Fitting an antibody to a bacterial antitoxin domain

A protein surface of helices and loops poses a mixed chemical problem: a binder must cover nonpolar side chains while giving new partners to the polar groups it takes away from water. Here that surface belongs to an antitoxin Xre/MbcA/ParS toxin-binding domain-containing protein from Gammaproteobacteria, and the binder is an antibody Fv. Every structure and binding effect below is computed rather than measured.

Target sequence: MDESAWDNFAKLCEAKFAECTFKDELLPLCGNDQKLAAVVYYQNQQSALKWMNKSVPALSNQTPLKSVSTQSTKLKAVLVSMP

Starting design: VH: EVQLQQSGAELVKPGASVKISCKASGYTFTSGQMNWVKQSRGKSLEWIGYIVPRIVFANYNQRFKGKATLTVDKSSSTAYIQLNSLTSEDSAVYYCARLDPSYDDYSEYWGQGTSVTVSS VL: DIVMTQTTSSLSASLGDRVTISCRASQDISNDVNWYQQKPDGTVKLLLYYASNLESGVPSRFSGSGSGTDYSLTISNLEPEDIATYYCQQDLEERYTFGGGTKLEIK

Predicted complex (target, then binder):
């Protein structure tokens, strides 16, 4: 169920992600997870690399970069909830 | 001003179902997540689950799977919890709470609570 | 699940006192703890998040501290409106758990 909803949201983000000019920099920050990178880009656009390195209160004041490995489910919940 | 207005108290019989509403105002409803929390008399707060209105994604505490169903109506900015097959153990106050996961701020707002009494 | 323990279930203090409420986690939660106030009428408010960050609109007489498994909420210069039950809650893992609560009464 959770994985299905995530996959559906990630599909909505794929068209926009195809336009990303810095995939080679973003993918490693997202653990080479294509879906995660697509969602991060969709939500943050040109600020995606900066956002991955910024402490986020909703992520227990961790960076999204660190959250990829330490709290990936919370990271995904934050991403789908962003304005 | 973020406000969460919950529906009124319910007195219901065992075996019935009840649906509690949480009407949101003062923010973009599709932003954030809506949590539901149970508090039985003489007990602590117990997390039920949350729903993300943007994609209608619900995540439940395993203990409440089959008991609780979380839904939203985006057109009315309202979140719902339905409780099925009620027993006396379901008698409690139920709260909705909205988490705003803004990356610069952290904020959380609670509804006033809805009392459910299951009487035989 | 991460168990949050508040060993003091109720506490009496005088106006103007400094009060400390303790909370212990069953494992290291890396400061990912929130504190809530529940007034006698049932109203619930977030006071502190990430152990020590004060929520907007919360008086500065509330403060939080701790690390690892041990955390505390301190209320300085106790006021009548501080009559409430205080809960800690871990926010490290998605299945959030609350402490049993500490009821604060004014003598």
């Amino acid at each position: 169920m959770d994985e299905s909803a995530w996959d559906n949201f990630a599909k909505l983000c794929e068209a926009k992600f195809a336009e990303c000019t810095f995939k080679d920099e973003l993918l490693p920050l997202c653990g080479n997870d294509q879906k995660l990178a697509a969602v991060v880009y969709y939500q943050n656009q040109q600020s995606a690399l900066k956002w991955m390195n910024k402490s986020v209160p909703a992520l227990s004041n961790q960076t999204p970069l660190k959250s990829v490995s330490t709290q990936s489910t919370k990271l995904k919940a934050v991403l789908v909830s962003m304005p | 001003e973020v406000q969460l207005q919950q529906s009124g108290a319910e007195l219901v019989k065992p075996g019935a179902s009840v649906k509690i509403s949480c009407k949101a105002s003062g923010y973009t409803f599709t932003s954030g997540q809506m949590n539901w929390v149970k508090q039985s008399r003489g007990k602590s707060l117990e997390w039920i689950g949350y729903i993300v209105p943007r994609i209608v994604f619900a995540n439940y505490n395993q203990r409440f799977k089959g008991k609780a169903t979380l839904t939203v109506d985006k057109s009315s900015s309202t979140a719902y919890i339905q409780l099925n097959s009620l027993t006396s153990e379901d008698s409690a106050v139920y709260y909705c709470a909205r988490l705003d996961p803004s990356y610069d701020d952290y904020s959380e707002y609670w509804g006033q609570g809805t009392s459910v009494t299951v009487s035989s | 699940d991460i168990v949050m323990t508040q060993t003091t279930s109720s506490l009496s203090a005088s106006l103007g006192d400094r009060v400390t409420i303790s909370c212990r986690a069953s494992q290291d939660i890396s400061n990912d703890v929130n504190w809530y106030q529940q007034k006698p009428d049932g109203t619930v408010k977030l006071l502190l998040y990430y152990a020590s960050n004060l929520e907007s609109g919360v008086p500065s007489r509330f403060s939080g501290s701790g690390s690892g498994t041990d955390y505390s909420l301190t209320i300085s210069n106790l006021e009548p409106e501080d009559i409430a039950t205080y809960y800690c809650q871990q926010d490290l893992e998605e299945r959030y758990t609350f402490g049993g609560g500490t009821k604060l009464e004014i003598k």

Numbering is sequential along each chain and follows no antibody scheme. Binder residues are marked heavy or light, and all others belong to the target. Each mutant is made from, and compared with, the working design, meaning the best so far.

Problem. What is the expected affinity change for the heavy F57D mutant?

Solution. An increase, and the change is kept. The starting design has no reliably modelled placement, so the old phenylalanine's contacts are unknown. Heavy Asp57, in CDR-H2, rests against Met1 and Ala5 and hydrogen-bonds to the backbone of Asp2. That bond plausibly outweighs the repulsion between the two nearby carboxylates.

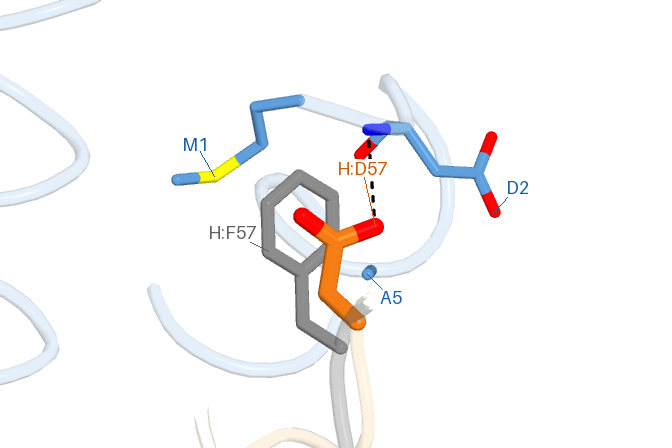
Heavy F57D, with the old side chain gray, the new one orange, and target Met1, Asp2 and Ala5 blue. Throughout, dashed lines are the polar contacts of just the one model drawn; the text counts only contacts that most of the models share.

Problem. Is predicted binding diminished in the heavy P101Y mutant?

Solution. Yes, diminished, so proline stays. Heavy Pro101, in CDR-H3, lies against Val78 and Ser81. Tyrosine keeps both and reaches Ala58, while light Tyr50 gains a hydrogen bond to the Ser60 backbone. These added contacts do not explain the loss.

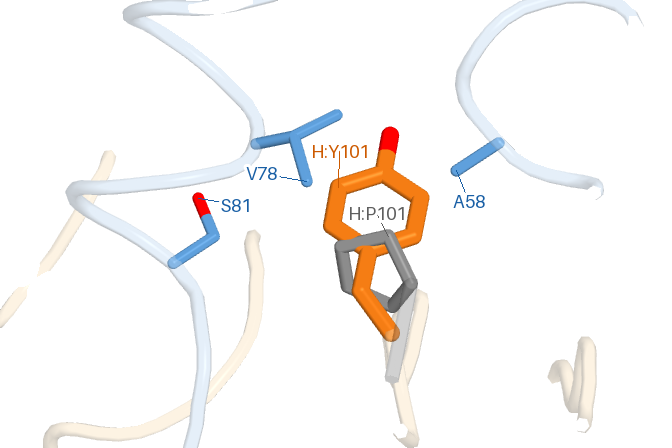
Heavy P101Y with target Ala58, Val78 and Ser81.

Problem. Does heavy Y103R cost us anything in modelled binding?

Solution. No, it gains, and arginine is carried forward. Heavy Tyr103, in CDR-H3, contacts only Trp51. Arginine covers Trp51 and Met82 and hydrogen-bonds to Asn44 and the Gln43 backbone. Its long stem and polar tip probably help by engaging more of this surface.

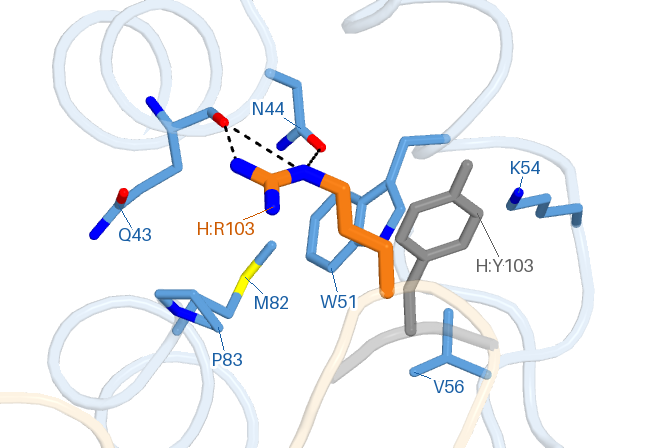
Heavy Y103R with target Gln43, Asn44, Trp51 and Met82.

Problem. How is affinity expected to move with heavy V52F/D100V plus light Y49H/Y50L?

Solution. Upward, and all four changes join the working design. In CDR-H2, heavy Val52 meets only Val80, whereas the larger phenylalanine also reaches nonpolar Met1 and Ala77. In CDR-H3, heavy Asp100 grazes Pro83, and its replacement has no lasting contact. Light framework position 49 stays on Pro57, and light position 50, in CDR-L2, on Ser60 and Asn61. Elsewhere, heavy Arg54 picks up Val80 and heavy Tyr106 leaves Pro57. Broader nonpolar burial may help, but no single change can be credited.

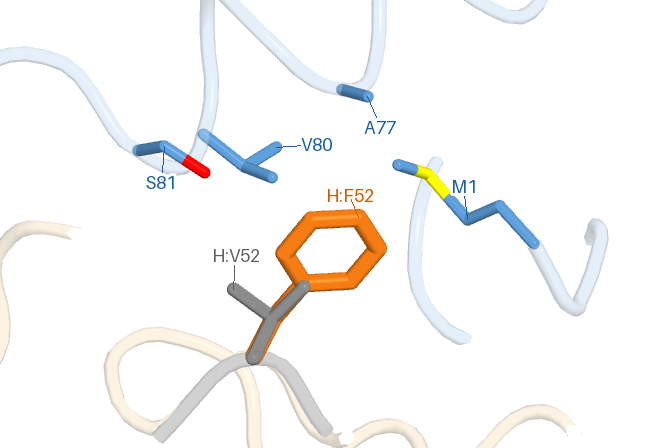
Heavy V52F with target Met1, Ala77, Val80 and Ser81.

Problem. Is computed binding weaker in the light E94D mutant?

Solution. No, it is about the same, and glutamate stays. Light Glu94, in CDR-L3, leans on Thr73, while the shorter aspartate has no persistent contact. That touch appears to matter little.

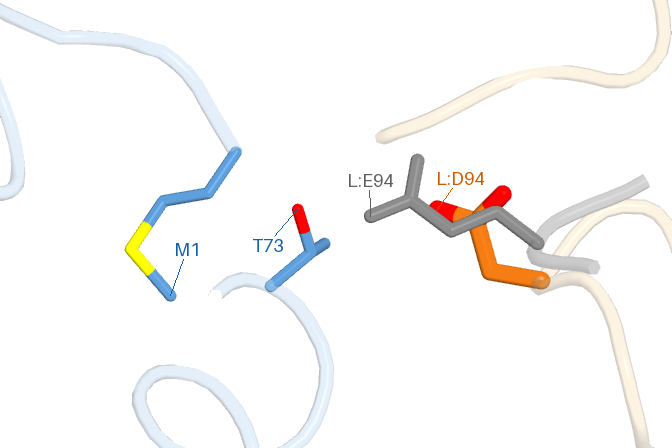
Light E94D with target Met1 and Thr73.

Problem. Does heavy T30I/P101L cost any predicted binding?

Solution. No, it gains binding, and both changes are adopted. Heavy position 30, in CDR-H1, only brushes Val80 before and after. Heavy Leu101 keeps proline's contacts with Val78 and Ser81 and adds Ala58 and Ala77. Leucine is a reasonable partner for alanines, but either change could be responsible.

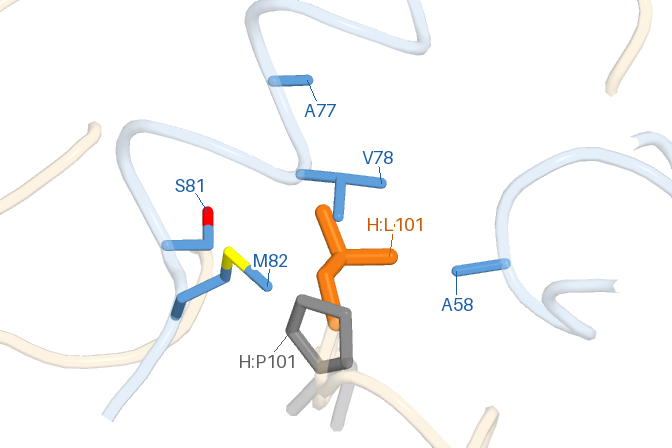
Heavy P101L with target Ala58, Ala77, Val78 and Ser81.

Problem. What affinity change is expected for heavy L99A/L101P?

Solution. An increase, so the working design takes the alanine and returns to proline. Heavy position 99, in CDR-H3, has no stable target contact either way. Heavy Pro101 gives up Ala58 and Ala77 but holds Val78 and Ser81, and heavy Val100 now settles on Pro83. The smaller alanine may let the loop sit differently, although the paired changes leave the cause open.

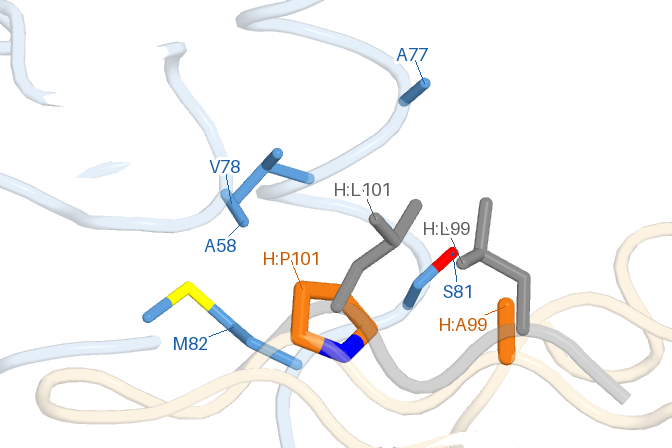
Heavy L99A/L101P with target Ala58, Ala77, Val78 and Ser81.

Problem. Is modelled binding diminished in the heavy R54I mutant?

Solution. Yes, greatly, and arginine stays. Heavy Arg54, in CDR-H2, lies against Phe9 and Val80 and hydrogen-bonds to the backbones of Val80 and Met82. Isoleucine preserves the nonpolar contacts, but its side chain cannot donate hydrogen bonds, which likely accounts for the loss.

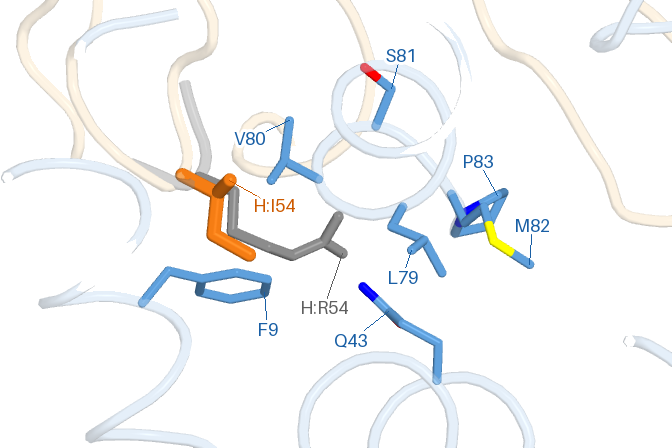
Heavy R54I with target Phe9, Val80 and Met82.

Problem. Does heavy G32A/D105G carry a cost in predicted binding?

Solution. Yes, a large one, and neither change is kept. Heavy Gly32, in CDR-H1, shares a backbone-to-backbone hydrogen bond with Ser81, and heavy Asp105, in CDR-H3, skims Pro57. The mutant cannot be placed on the target with confidence. A new methyl group might crowd the backbone pairing, or a new glycine might loosen CDR-H3; the effects cannot be separated.

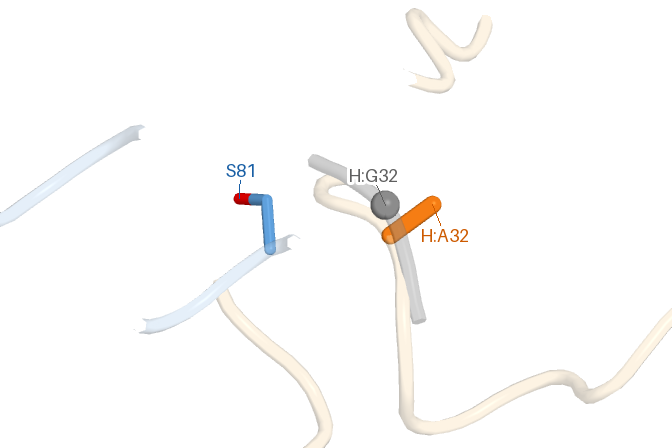
Heavy G32A with target Ser81.

Problem. What is the expected affinity change for heavy R103F?

Solution. None to speak of, so arginine remains. Heavy Arg103 hydrogen-bonds to Asn44 and the backbones of Gln43 and Pro83, and contacts Trp51 and Met82. Phenylalanine instead lies among Ser47, Lys50, Trp51 and Lys54, with a backbone hydrogen bond to Lys54, while heavy Asp104 loses its salt bridge to that lysine. The two arrangements seem comparable, and both engage more of the target than the earlier tyrosine does.

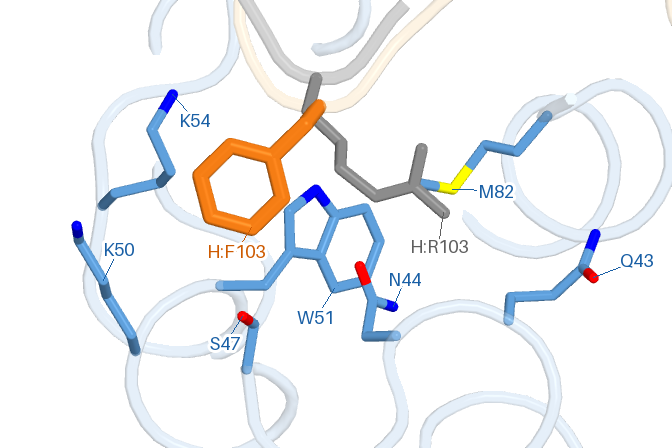
Heavy R103F with target Asn44, Ser47, Lys50, Trp51 and Lys54.

Problem. Is predicted binding reduced in the heavy R54Q mutant?

Solution. Yes, and the change is dropped. Glutamine retains Phe9 but loses arginine's contact with Val80 and its bonds to the Val80 and Met82 backbones. Polarity alone seems insufficient without arginine's reach and guanidinium group.

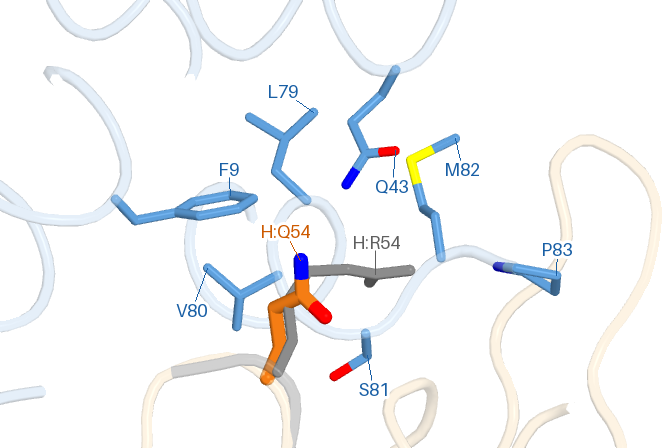
Heavy R54Q with target Phe9, Val80 and Met82.

Problem. Does light H49Y cost us anything in computed binding?

Solution. No cost; binding holds about level, and histidine stays. Light His49 now only brushes Pro57 and Ala58, and tyrosine only Pro57. Such marginal contact suggests that either ring serves at this framework position.

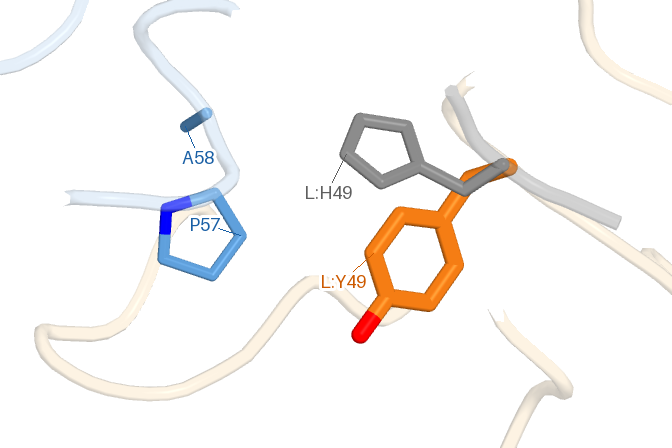
Light H49Y with target Pro57 and Ala58.

Problem. What happens to expected affinity with heavy F52Q plus light E94L?

Solution. It decreases, and both changes are discarded. Heavy Phe52 covers Met1, Ala77 and Val80. Glutamine keeps Val80, loses Met1, and hydrogen-bonds to Ser81 and the Ala77 backbone. Light Leu94 adds Lys74 to glutamate's contact with Thr73. Heavy Gly32 also gains a backbone hydrogen bond to Ser81, and heavy Ile55 meets Ala5. The new bonds may not repay the lost aromatic burial, but the light change could equally be at fault.

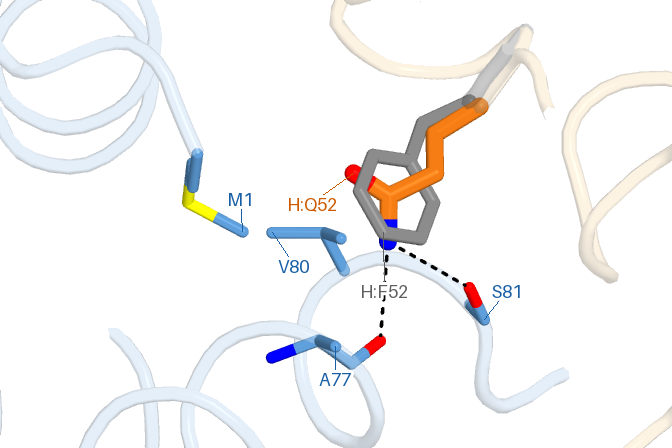
Heavy F52Q with target Met1, Ala77, Val80 and Ser81.

Problem. Is predicted binding diminished in the heavy D57K mutant?

Solution. Yes, sharply, so aspartate stays. Heavy Asp57 fits against Met1, Asp2 and Ala5 and bonds to the Asp2 backbone. Lysine keeps Ala5 and replaces the like-charge pairing with a salt bridge to Asp2, but loses Met1 and the backbone bond. Accepting a hydrogen bond from the backbone, which lysine's side chain cannot do, apparently matters more than complementing the charge.

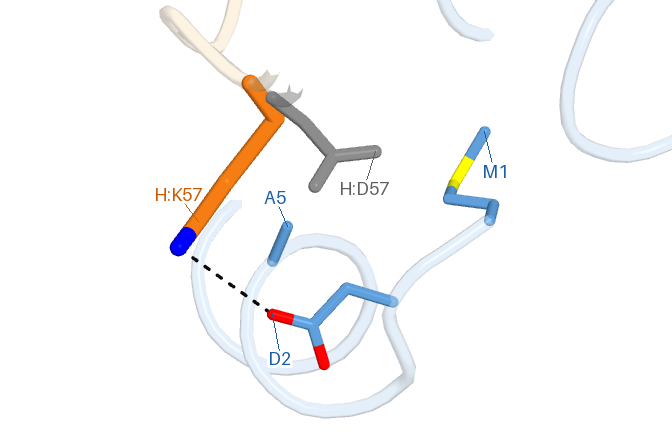
Heavy D57K with target Met1, Asp2 and Ala5.

Problem. Does heavy D57L cost any modelled binding?

Solution. Yes, binding weakens, and aspartate again remains. Leucine touches Asp2 and Ala5 but lacks aspartate's backbone bond and Met1 contact. Heavy Ile55 also leaves Met1, and heavy Val100 leaves Pro83. This fits a preference for a small hydrogen-bond acceptor over leucine, lysine or phenylalanine.

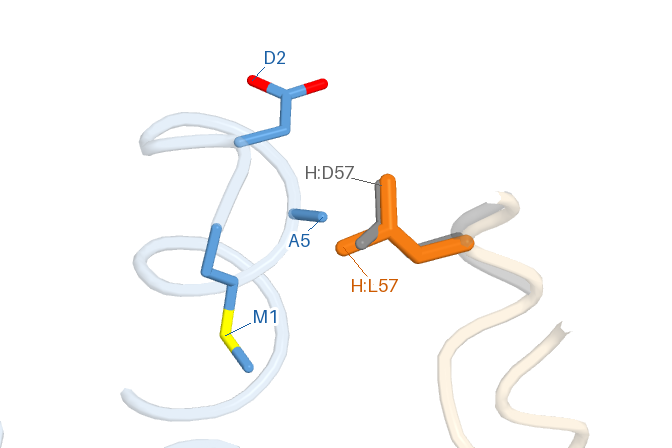
Heavy D57L with target Met1, Asp2 and Ala5.

Problem. What is the expected affinity change for heavy S102G?

Solution. An increase, and glycine is kept. Heavy position 102, in CDR-H3, makes only glancing contact with Val56 and Pro83 as either residue, so the contacts offer no explanation. Glycine may allow a more comfortable loop conformation.

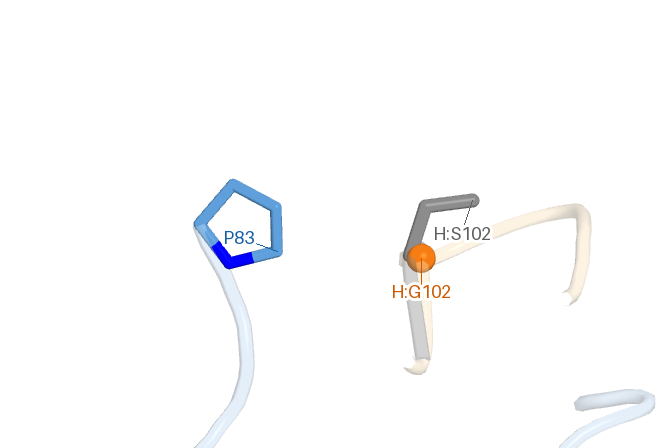
Heavy S102G with target Pro83.

This mutant is the best design overall, with a confidently modelled interface and far better predicted binding than the start. It carries heavy T30I/V52F/F57D/L99A/D100V/S102G/Y103R and light Y49H/Y50L.

Final design: VH: EVQLQQSGAELVKPGASVKISCKASGYTFISGQMNWVKQSRGKSLEWIGYIFPRIVDANYNQRFKGKATLTVDKSSSTAYIQLNSLTSEDSAVYYCARAVPGRDDYSEYWGQGTSVTVSS VL: DIVMTQTTSSLSASLGDRVTISCRASQDISNDVNWYQQKPDGTVKLLLHLASNLESGVPSRFSGSGSGTDYSLTISNLEPEDIATYYCQQDLEERYTFGGGTKLEIK

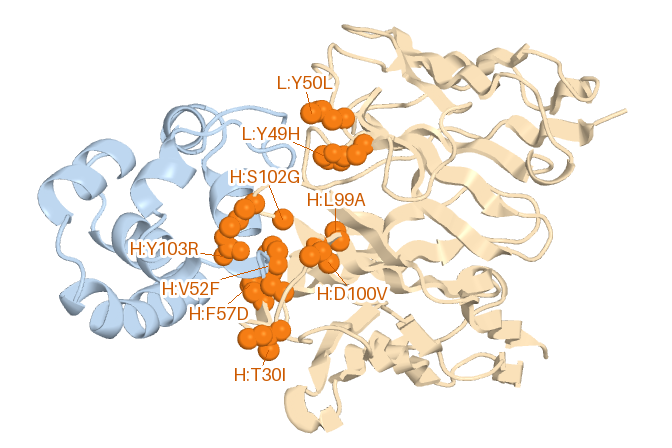
The final complex, with the target pale blue, the binder pale orange, and side chains that differ from the start as orange spheres.

The predictions favor a binder that hydrogen-bonds to this target's backbone and covers the nonpolar groups beside it. The clearest preferences lie in CDR-H2: arginine at heavy 54 to reach the Val80 and Met82 backbones, and aspartate at heavy 57 for the Asp2 backbone. Heavy Phe52 and heavy Ile55 together cover Met1, Phe9, Ala77 and Val80, while heavy Gly32 pairs with Ser81, although none of these three is tested alone.

In CDR-H3, the favored design places heavy Val100 on Pro83 and heavy Pro101 on Val78 and Ser81, followed by glycine at heavy 102. Arginine and phenylalanine serve about equally at heavy 103, against Trp51. Salt bridges from heavy Asp104 to Lys54 and from light Asp32 to Lys74, and a backbone hydrogen bond between light Asp91 and Lys74, come from residues that are never varied. Light Leu50 covers Ser60 and Asn61, and light positions 49 and 94 tolerate the conservative swaps tried.

The predictions argue against shorter side chains at heavy 54, lysine or hydrophobic residues at heavy 57, and tyrosine at heavy 101. They also disfavor heavy G32A/D105G and the pairing of heavy F52Q with light E94L. On this surface, an added contact or salt bridge appears to be a poor trade for a hydrogen bond to the target's backbone.